A binder has to pay for stripping water from its target, by fitting nonpolar surfaces together and giving buried polar groups new partners. Here a minibinder faces that problem on a largely helical site of actin-related protein 2/3 complex subunit 5, from Basidiomycota. The structures, like every effect on binding described here, come from computation rather than experiment.

Target: MSDYAFRKIDIDALDEDVLLPSDLYDPDPRGPDGVLEDAKRRSADVRGLVSRGDVAGALSTILTDPPYGDGVDEAKSLTTSSLLLILNSTRSADIPTMIKNLDQVQQDRLMAYLYKGMAVLAQGGEVSGSVLLTWHEKLTEVAGVGCIVRVMTDRKTL

Starting binder: MSEEELKKKFEKIKKNPRAFTIFHMMAAIYESGSLSAEEIIDVIKGKSDELGDFASSVAELPKEFLDAIEEIFKAFKEQ

Folding the sequences together gives this model.
């Protein structure tokens, strides 16, 4: 309650306008076709990296410039599928190290994808809930509950 | 349930990292609108297949944590 009311008051007060990231209001300069082509390229790169055992490089790749917004559903599906491949290809013992190599923005994006994966599962998708659970547990241990709060209040949709 | 009682349930859940994660993942599903509170309670009680092997992970929690999570979602349902 207070977080949502505070955001509305901050916007009305105008001091927070100066601090808000401009990408919240900007259309994606790639356009829908560019977003899709980028997603296809990253998906192929991820498959190559995973096949060579570089799951950390794959994770960093897929968490770059993700497809947000409307009209890019195919790009979103490709990206989510690539992310889930990485999660399924990672040994549990390696998860904390992989998370520690991400910066805060990447950690928040990863958390958002874990929740997207749960939504896909809830809609009947072929997703391992236990894998998502393991990653969420380890991400929370490393990044803290602040990561969860930021993701739960983020207006952008993956 | 009173606000103090809800806080006690949440504090119990925080003590078990697995329970904490399960609760937050279910809360995210609820906030997204993918499942209702009643549907989530059905998963907790083992009456639903909707979350696949995640439901198996939920069933592995000790009963005291399952009861705590269930009571929180019952409170959400009543709101």
């Amino acid at each position: 309650m207070s977080d949502y009311a505070f955001r509305k008051i901050d916007i009305d007060a105008l001091d927070e306008d100066v601090l808000l990231p401009s990408d919240l209001y900007d259309p994606d300069p790639r356009g829908p076709d560019g977003v899709l082509e980028d997603a296809k390229r990253r998906s192929a790169d991820v498959r190559g990296l995973v096949s060579r055992g570089d799951v950390a490089g794959a994770l960093s790749t897929i968490l770059t410039d993700p497809p947000y917004g409307d009209g890019v559903d195919e790009a979103k599906s490709l990206t989510t599928s690539s992310l889930l491949l990485i999660l399924n290809s990672t040994r549990s013992a390696d998860i904390p190290t992989m998370i520690k190599n991400l910066d805060q923005v990447q950690q928040d994006r990863l958390m958002a994808y874990l929740y997207k994966g749960m939504a896909v599962l809830a809609q009947g998708g072929e997703v391992s809930g236990s894998v998502l659970l393991t990653w969420h547990e380890k991400l929370t241990e490393v990044a803290g509950v602040g990561c969860i709060v930021r993701v739960m209040t983020d207006r952008k949709t993956l | 349930m009173s606000e103090e009682e809800l806080k006690k349930k949440f504090e119990k859940i925080k003590k078990n990292p697995r329970a904490f994660t399960i609760f937050h993942m279910m809360a995210a599903i609820y906030e997204s609108g993918s499942l209702s509170a009643e549907e989530i309670i059905d998963v907790i009680k083992g009456k639903s297949d909707e979350l696949g092997d995640f439901a198996s992970s939920v069933a592995e929690l000790p009963k005291e944590f399952l009861d705590a999570i269930e009571e929180i979602f019952k409170a959400f349902k009543e709101q």

All changes are in the binder, each made on the running best.

## Candidate 1

Q: Binder Asp53 hydrogen-bonds to target Ser128, Ser130 and the backbone of Gly129 and Ser130. What does D53E do?

A: Predicted affinity decreases. Glutamate still reaches both serines but loses the Gly129 bond and the packing on Ser128, so it is probably too long.

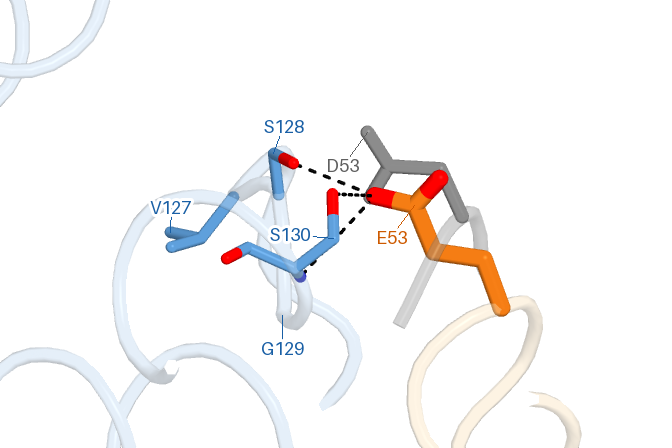
D53E beside target Ser128, Gly129 and Ser130, with the old side chain gray, the new orange and the target blue. The close-ups each come from a single predicted structure, whose polar contacts are dashed; some don't hold up in repeat predictions, and the text doesn't count them.

## Candidate 2

Q: Binder Leu35 grazes target Ala122, and binder Ser57 grazes target Ser130 and Leu133. How does L35N/S57A fare?

A: It ranks far lower. No reliable pose emerges, and neither change can be singled out.

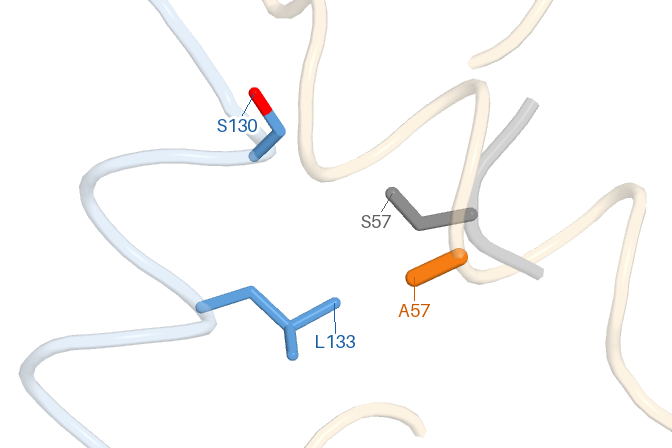
S57A, laid onto the earlier pose, with target Ser130 and Leu133.

## Candidate 3

Q: Glu50, in a binder loop, lies at the edge of target Leu121 and Ala122. What follows from E50I?

A: Predicted affinity increases, and the change is kept. Contact remains marginal and does not explain the gain, though isoleucine may suit these nonpolar neighbors better than a charge.

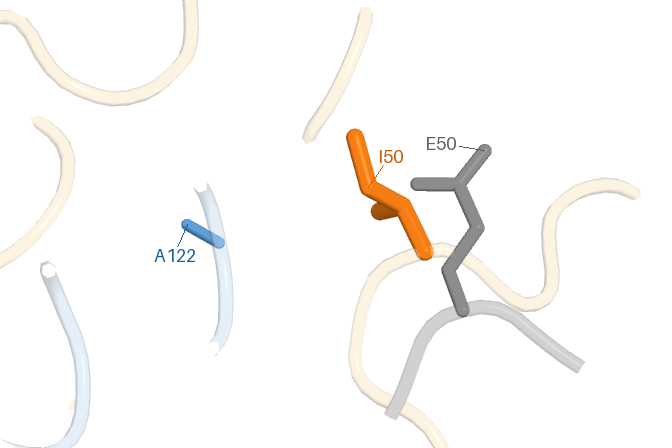
E50I near target Ala122.

## Candidate 4

Q: Arg18, on binder helix 2, packs against target Leu133 and forms a salt bridge with Glu137. How does R18F compare?

A: It is expected to reduce affinity sharply. Phenylalanine still meets Leu133, but the salt bridge is gone, the likely cause despite mixed contact shifts elsewhere.

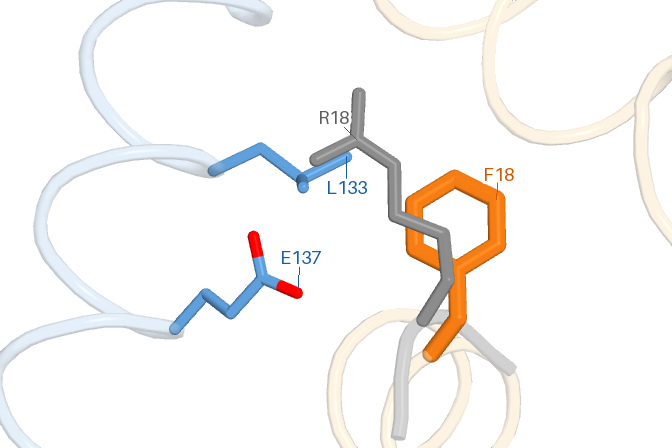
R18F with target Leu133 and Glu137.

## Candidate 5

Q: Leu51, in a binder loop, rests on target Leu121 and Ala122. What happens with L51F?

A: Predicted affinity decreases steeply. The ring keeps those partners, but binder Glu31 leaves target Met152 and binder Leu35 leaves Ala122. The extra bulk may pry nearby contacts apart.

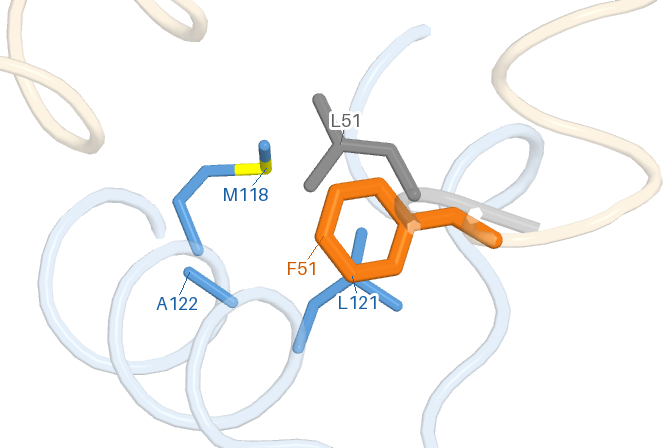
L51F with target Met118, Leu121 and Ala122.

## Candidate 6

Q: Binder Arg18 still pairs with target Glu137 and leans on Leu133. Where does R18H rank?

A: Lower, though by less than R18F. Histidine gives up the Leu133 packing but hydrogen-bonds to Glu137, perhaps partly replacing the salt bridge.

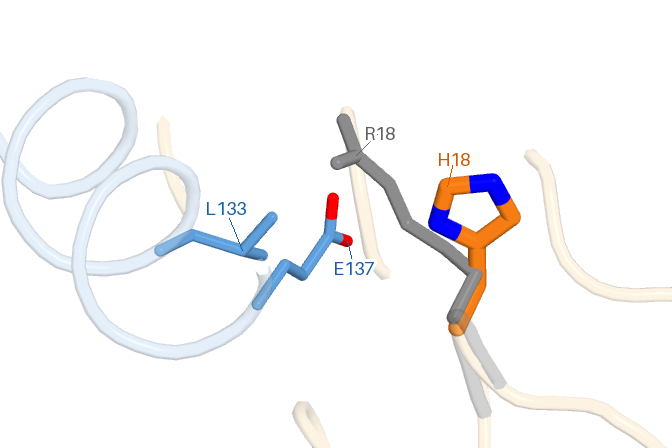
R18H with target Leu133 and Glu137.

## Candidate 7

Q: Binder Ala28 sits against target Tyr115, and binder Leu51 against target Leu121 and Ala122. What does A28V/L51F do?

A: It ranks much lower, with no dependable pose. L51F was already costly alone, so valine's own effect is unknown.

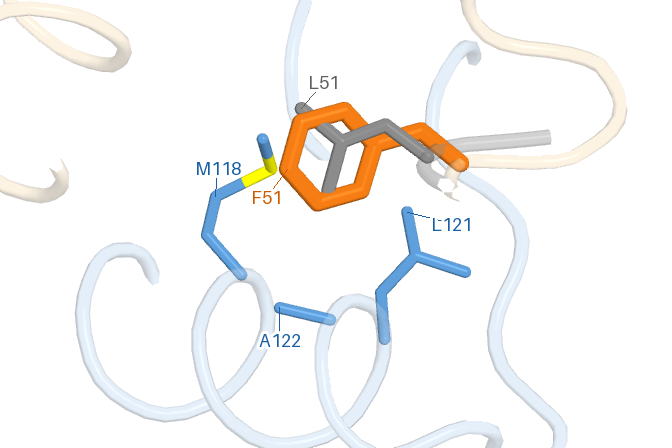
L51F with target Met118, Leu121 and Ala122.

## Candidate 8

Q: Ser34, in a binder loop, only brushes target Ala119, Ala122 and Gln123. What comes of S34N?

A: It is expected to enhance affinity and joins E50I in the running best. Asparagine packs against Ala119 and hydrogen-bonds to Gln123, apparently helped by its longer reach.

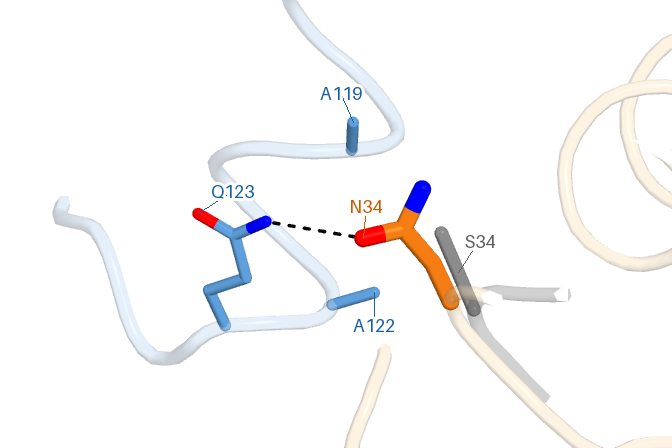
S34N with target Ala119, Ala122 and Gln123.

## Candidate 9

Q: Binder Leu35 now lies against target Ala122. How does L35F fare?

A: Predicted affinity decreases greatly. Phenylalanine keeps that contact, but the pose shifts, gaining packing on target Phe6 while losing some on Ala119, Ile148 and Met152. The ring seems too large for the original fit.

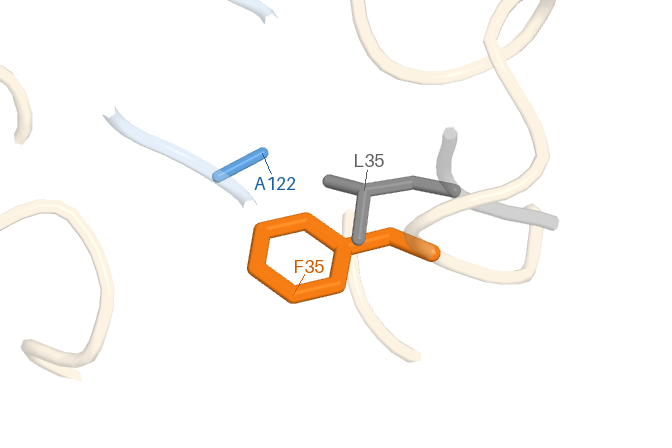
L35F beside target Ala122.

## Candidate 10

Q: Binder Lys7 has no lasting target contact, Arg18 engages target Leu133 and Glu137, and binder Phe20 covers target Thr140, Val145 and Ile148. What about K7Y/R18H/F20D?

A: The candidate ranks lower. His18 touches Leu133 and hydrogen-bonds to Glu137, while neither Tyr7 nor Asp20 holds a contact. Aspartate plausibly suits that mostly nonpolar patch poorly, but R18H alone also ranked lower, so the cost of F20D is unclear.

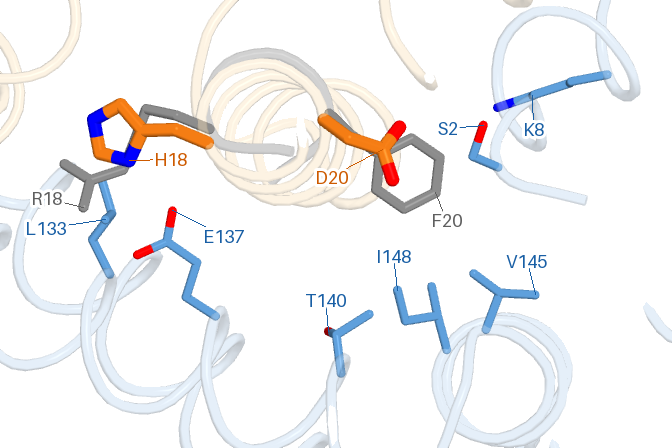
R18H and F20D with target Leu133, Glu137, Thr140, Val145 and Ile148.

## Candidate 11

Q: Binder Arg18 spans target Leu133 and Glu137. What is the effect of R18E?

A: A large decrease in predicted affinity. Glutamate loses Leu133 and scarcely meets Glu137, presumably because like charges repel.

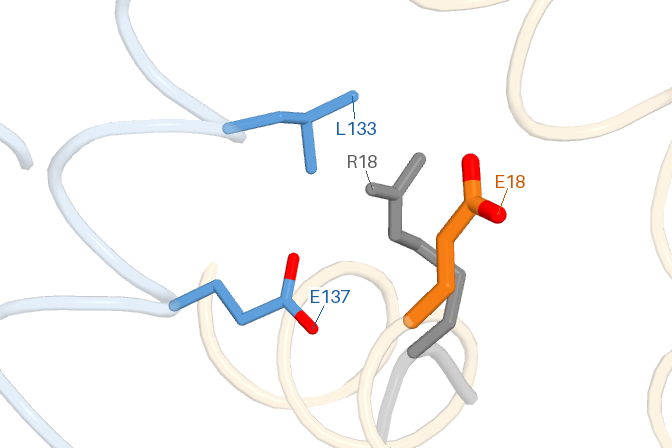
R18E with target Leu133 and Glu137.

## Candidate 12

Q: On binder helix 2, Ala27 has no regular target partner and Ile29 presses on target Met118. How does A27L/I29L compare?

A: It ranks higher, and both changes carry forward. Leu27 just reaches target Ala5, and Leu29 stays on Met118. The contacts explain little; leucine's greater helix preference over isoleucine might help, but neither change is tested alone.

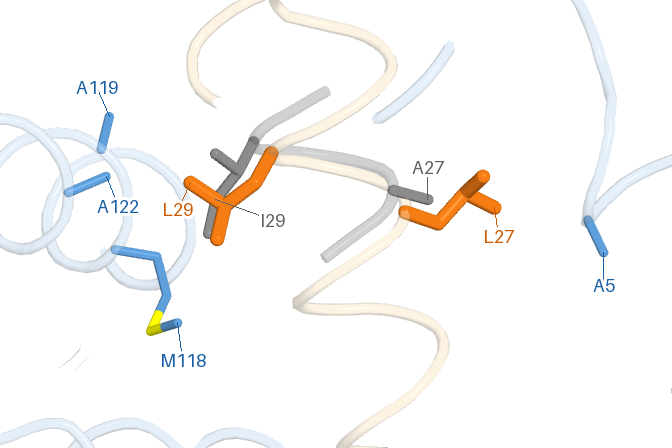
A27L and I29L with target Ala5, Met118, Ala119 and Ala122.

## Candidate 13

Q: Leu6, on binder helix 1, makes no consistent target contact. What does L6I do?

A: Predicted affinity is essentially unchanged, so leucine stays. Isoleucine packs against target Phe6, a contact that seems to add little.

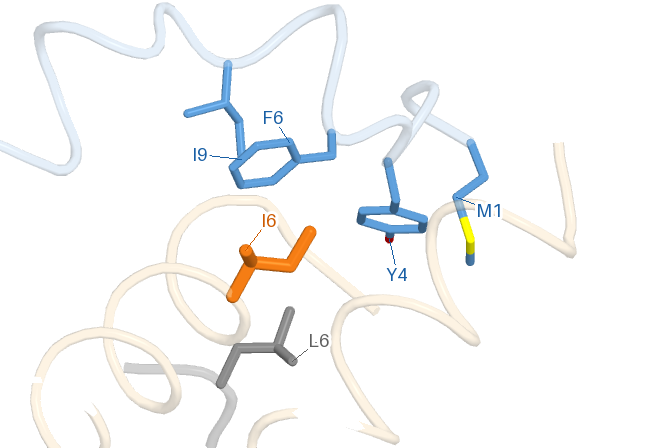
L6I with target Tyr4, Phe6 and Ile9.

## Candidate 14

Q: Binder Arg18 meets target Leu133 and Glu137, binder Asn34 meets target Ala119 and Gln123, and binder Leu35 meets target Ala122. Where does R18Q/N34H/L35Y rank?

A: Far lower. Gln18 hardly reaches Glu137, His34 packs on both its partners without the hydrogen bond, and Tyr35 stays on Ala122. Lost polar pairing and another ring at position 35 could each contribute.

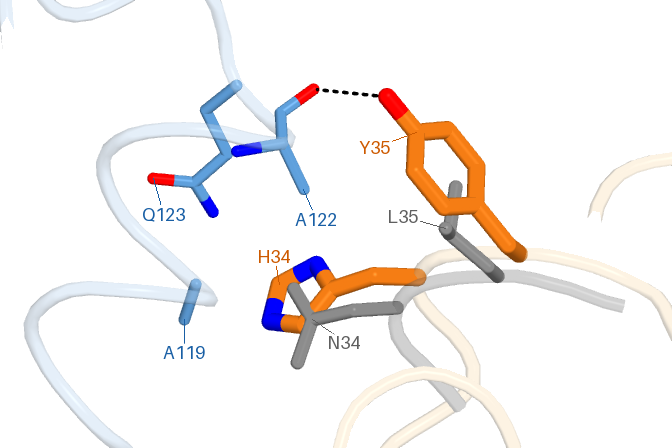
N34H and L35Y with target Ala119, Ala122 and Gln123.

## Candidate 15

Q: Binder Arg18 contacts target Leu133 and Glu137, binder Ala28 contacts target Tyr115 and Met152, and binder Ile50 contacts target Ala122. What follows from R18I/A28I/I50Y?

A: The combination is expected to reduce affinity severely and yields no trustworthy pose. Isoleucine cannot form the salt bridge, and the larger residues at 28 and 50 may crowd the interface, but these effects cannot be separated.

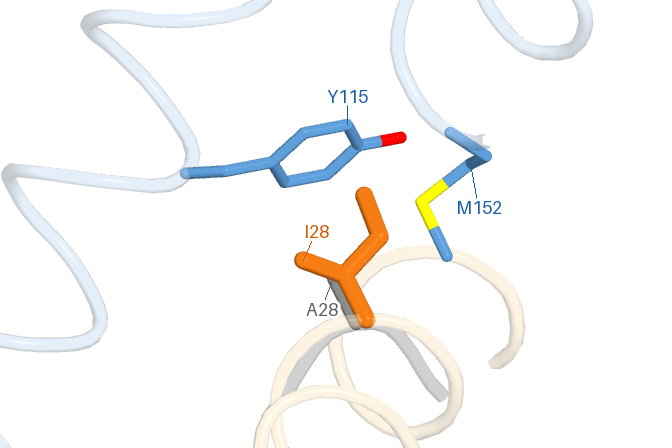
A28I, laid onto the earlier pose, with target Tyr115 and Met152.

## Candidate 16

Q: Binder Thr21 touches target Leu133, His136 and Glu137, hydrogen-bonding to His136. Binder His24 lies on target Tyr4 and Ile148, and binder Ser57 skims target Ser130 and Leu133. How does T21S/H24A/S57D fare?

A: Predicted affinity increases, and all three changes are kept. Ser21 retains the His136 bond and Glu137 contact, while Ala24 makes only light contacts. Asp57 hydrogen-bonds to Ser130 and packs against it and Leu133, although packing on target Met152 is lost elsewhere. The new bond may help, as may reduced bulk on helix 2, but no single change can be credited.

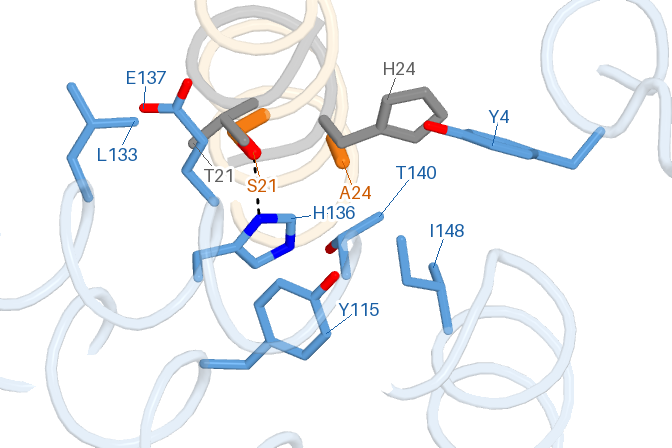
T21S and H24A with target Tyr4, Leu133, His136, Glu137 and Ile148.

## The resulting design

Candidate 16 is the overall best. It carries T21S/H24A/A27L/I29L/S34N/E50I/S57D, ranks far higher than the start and has a confidently predicted interface.

Final binder: MSEEELKKKFEKIKKNPRAFSIFAMMLALYESGNLSAEEIIDVIKGKSDILGDFASDVAELPKEFLDAIEEIFKAFKEQ

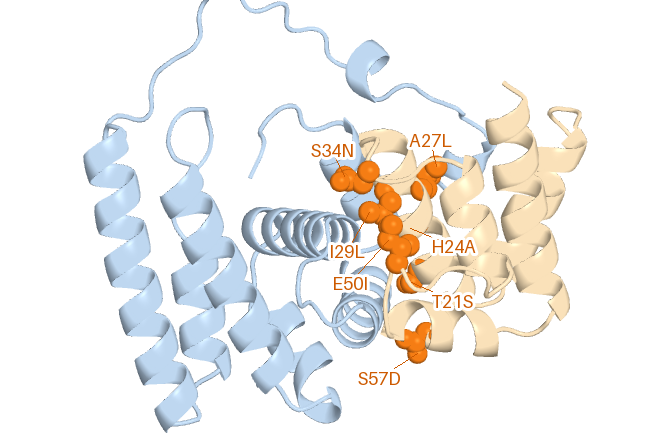
The final complex, target pale blue and binder pale orange, with side chains that differ from the start as orange spheres.

## What this target wants

The predictions favor a nonpolar core with well-matched polar partners around it. In the modelled core, binder Ile22, Met25, Leu29 and Phe54 together cover target Met118, Leu132, Leu133 and His136, while binder Phe20 covers target Thr140, Val145 and Ile148. Their individual contributions are not isolated.

Among polar positions, the predictions favor arginine at binder position 18 for target Glu137, asparagine at 34 for Gln123, and the short aspartate at 53 for Ser128 through Ser130. Binder Ser21 and Asp57 supply hydrogen bonds to target His136 and Ser130, though they are supported only as a group with Ala24.

Near target Leu121 and Ala122, aliphatic side chains are favored: leucine at binder positions 35 and 51, and isoleucine over glutamate at 50. The predictions argue against aromatic rings at 35 or 51, lengthening Asp53, and removing or reversing the charge at 18. Enlarging binder Ala28 also calls for caution, although it is tried only alongside other changes.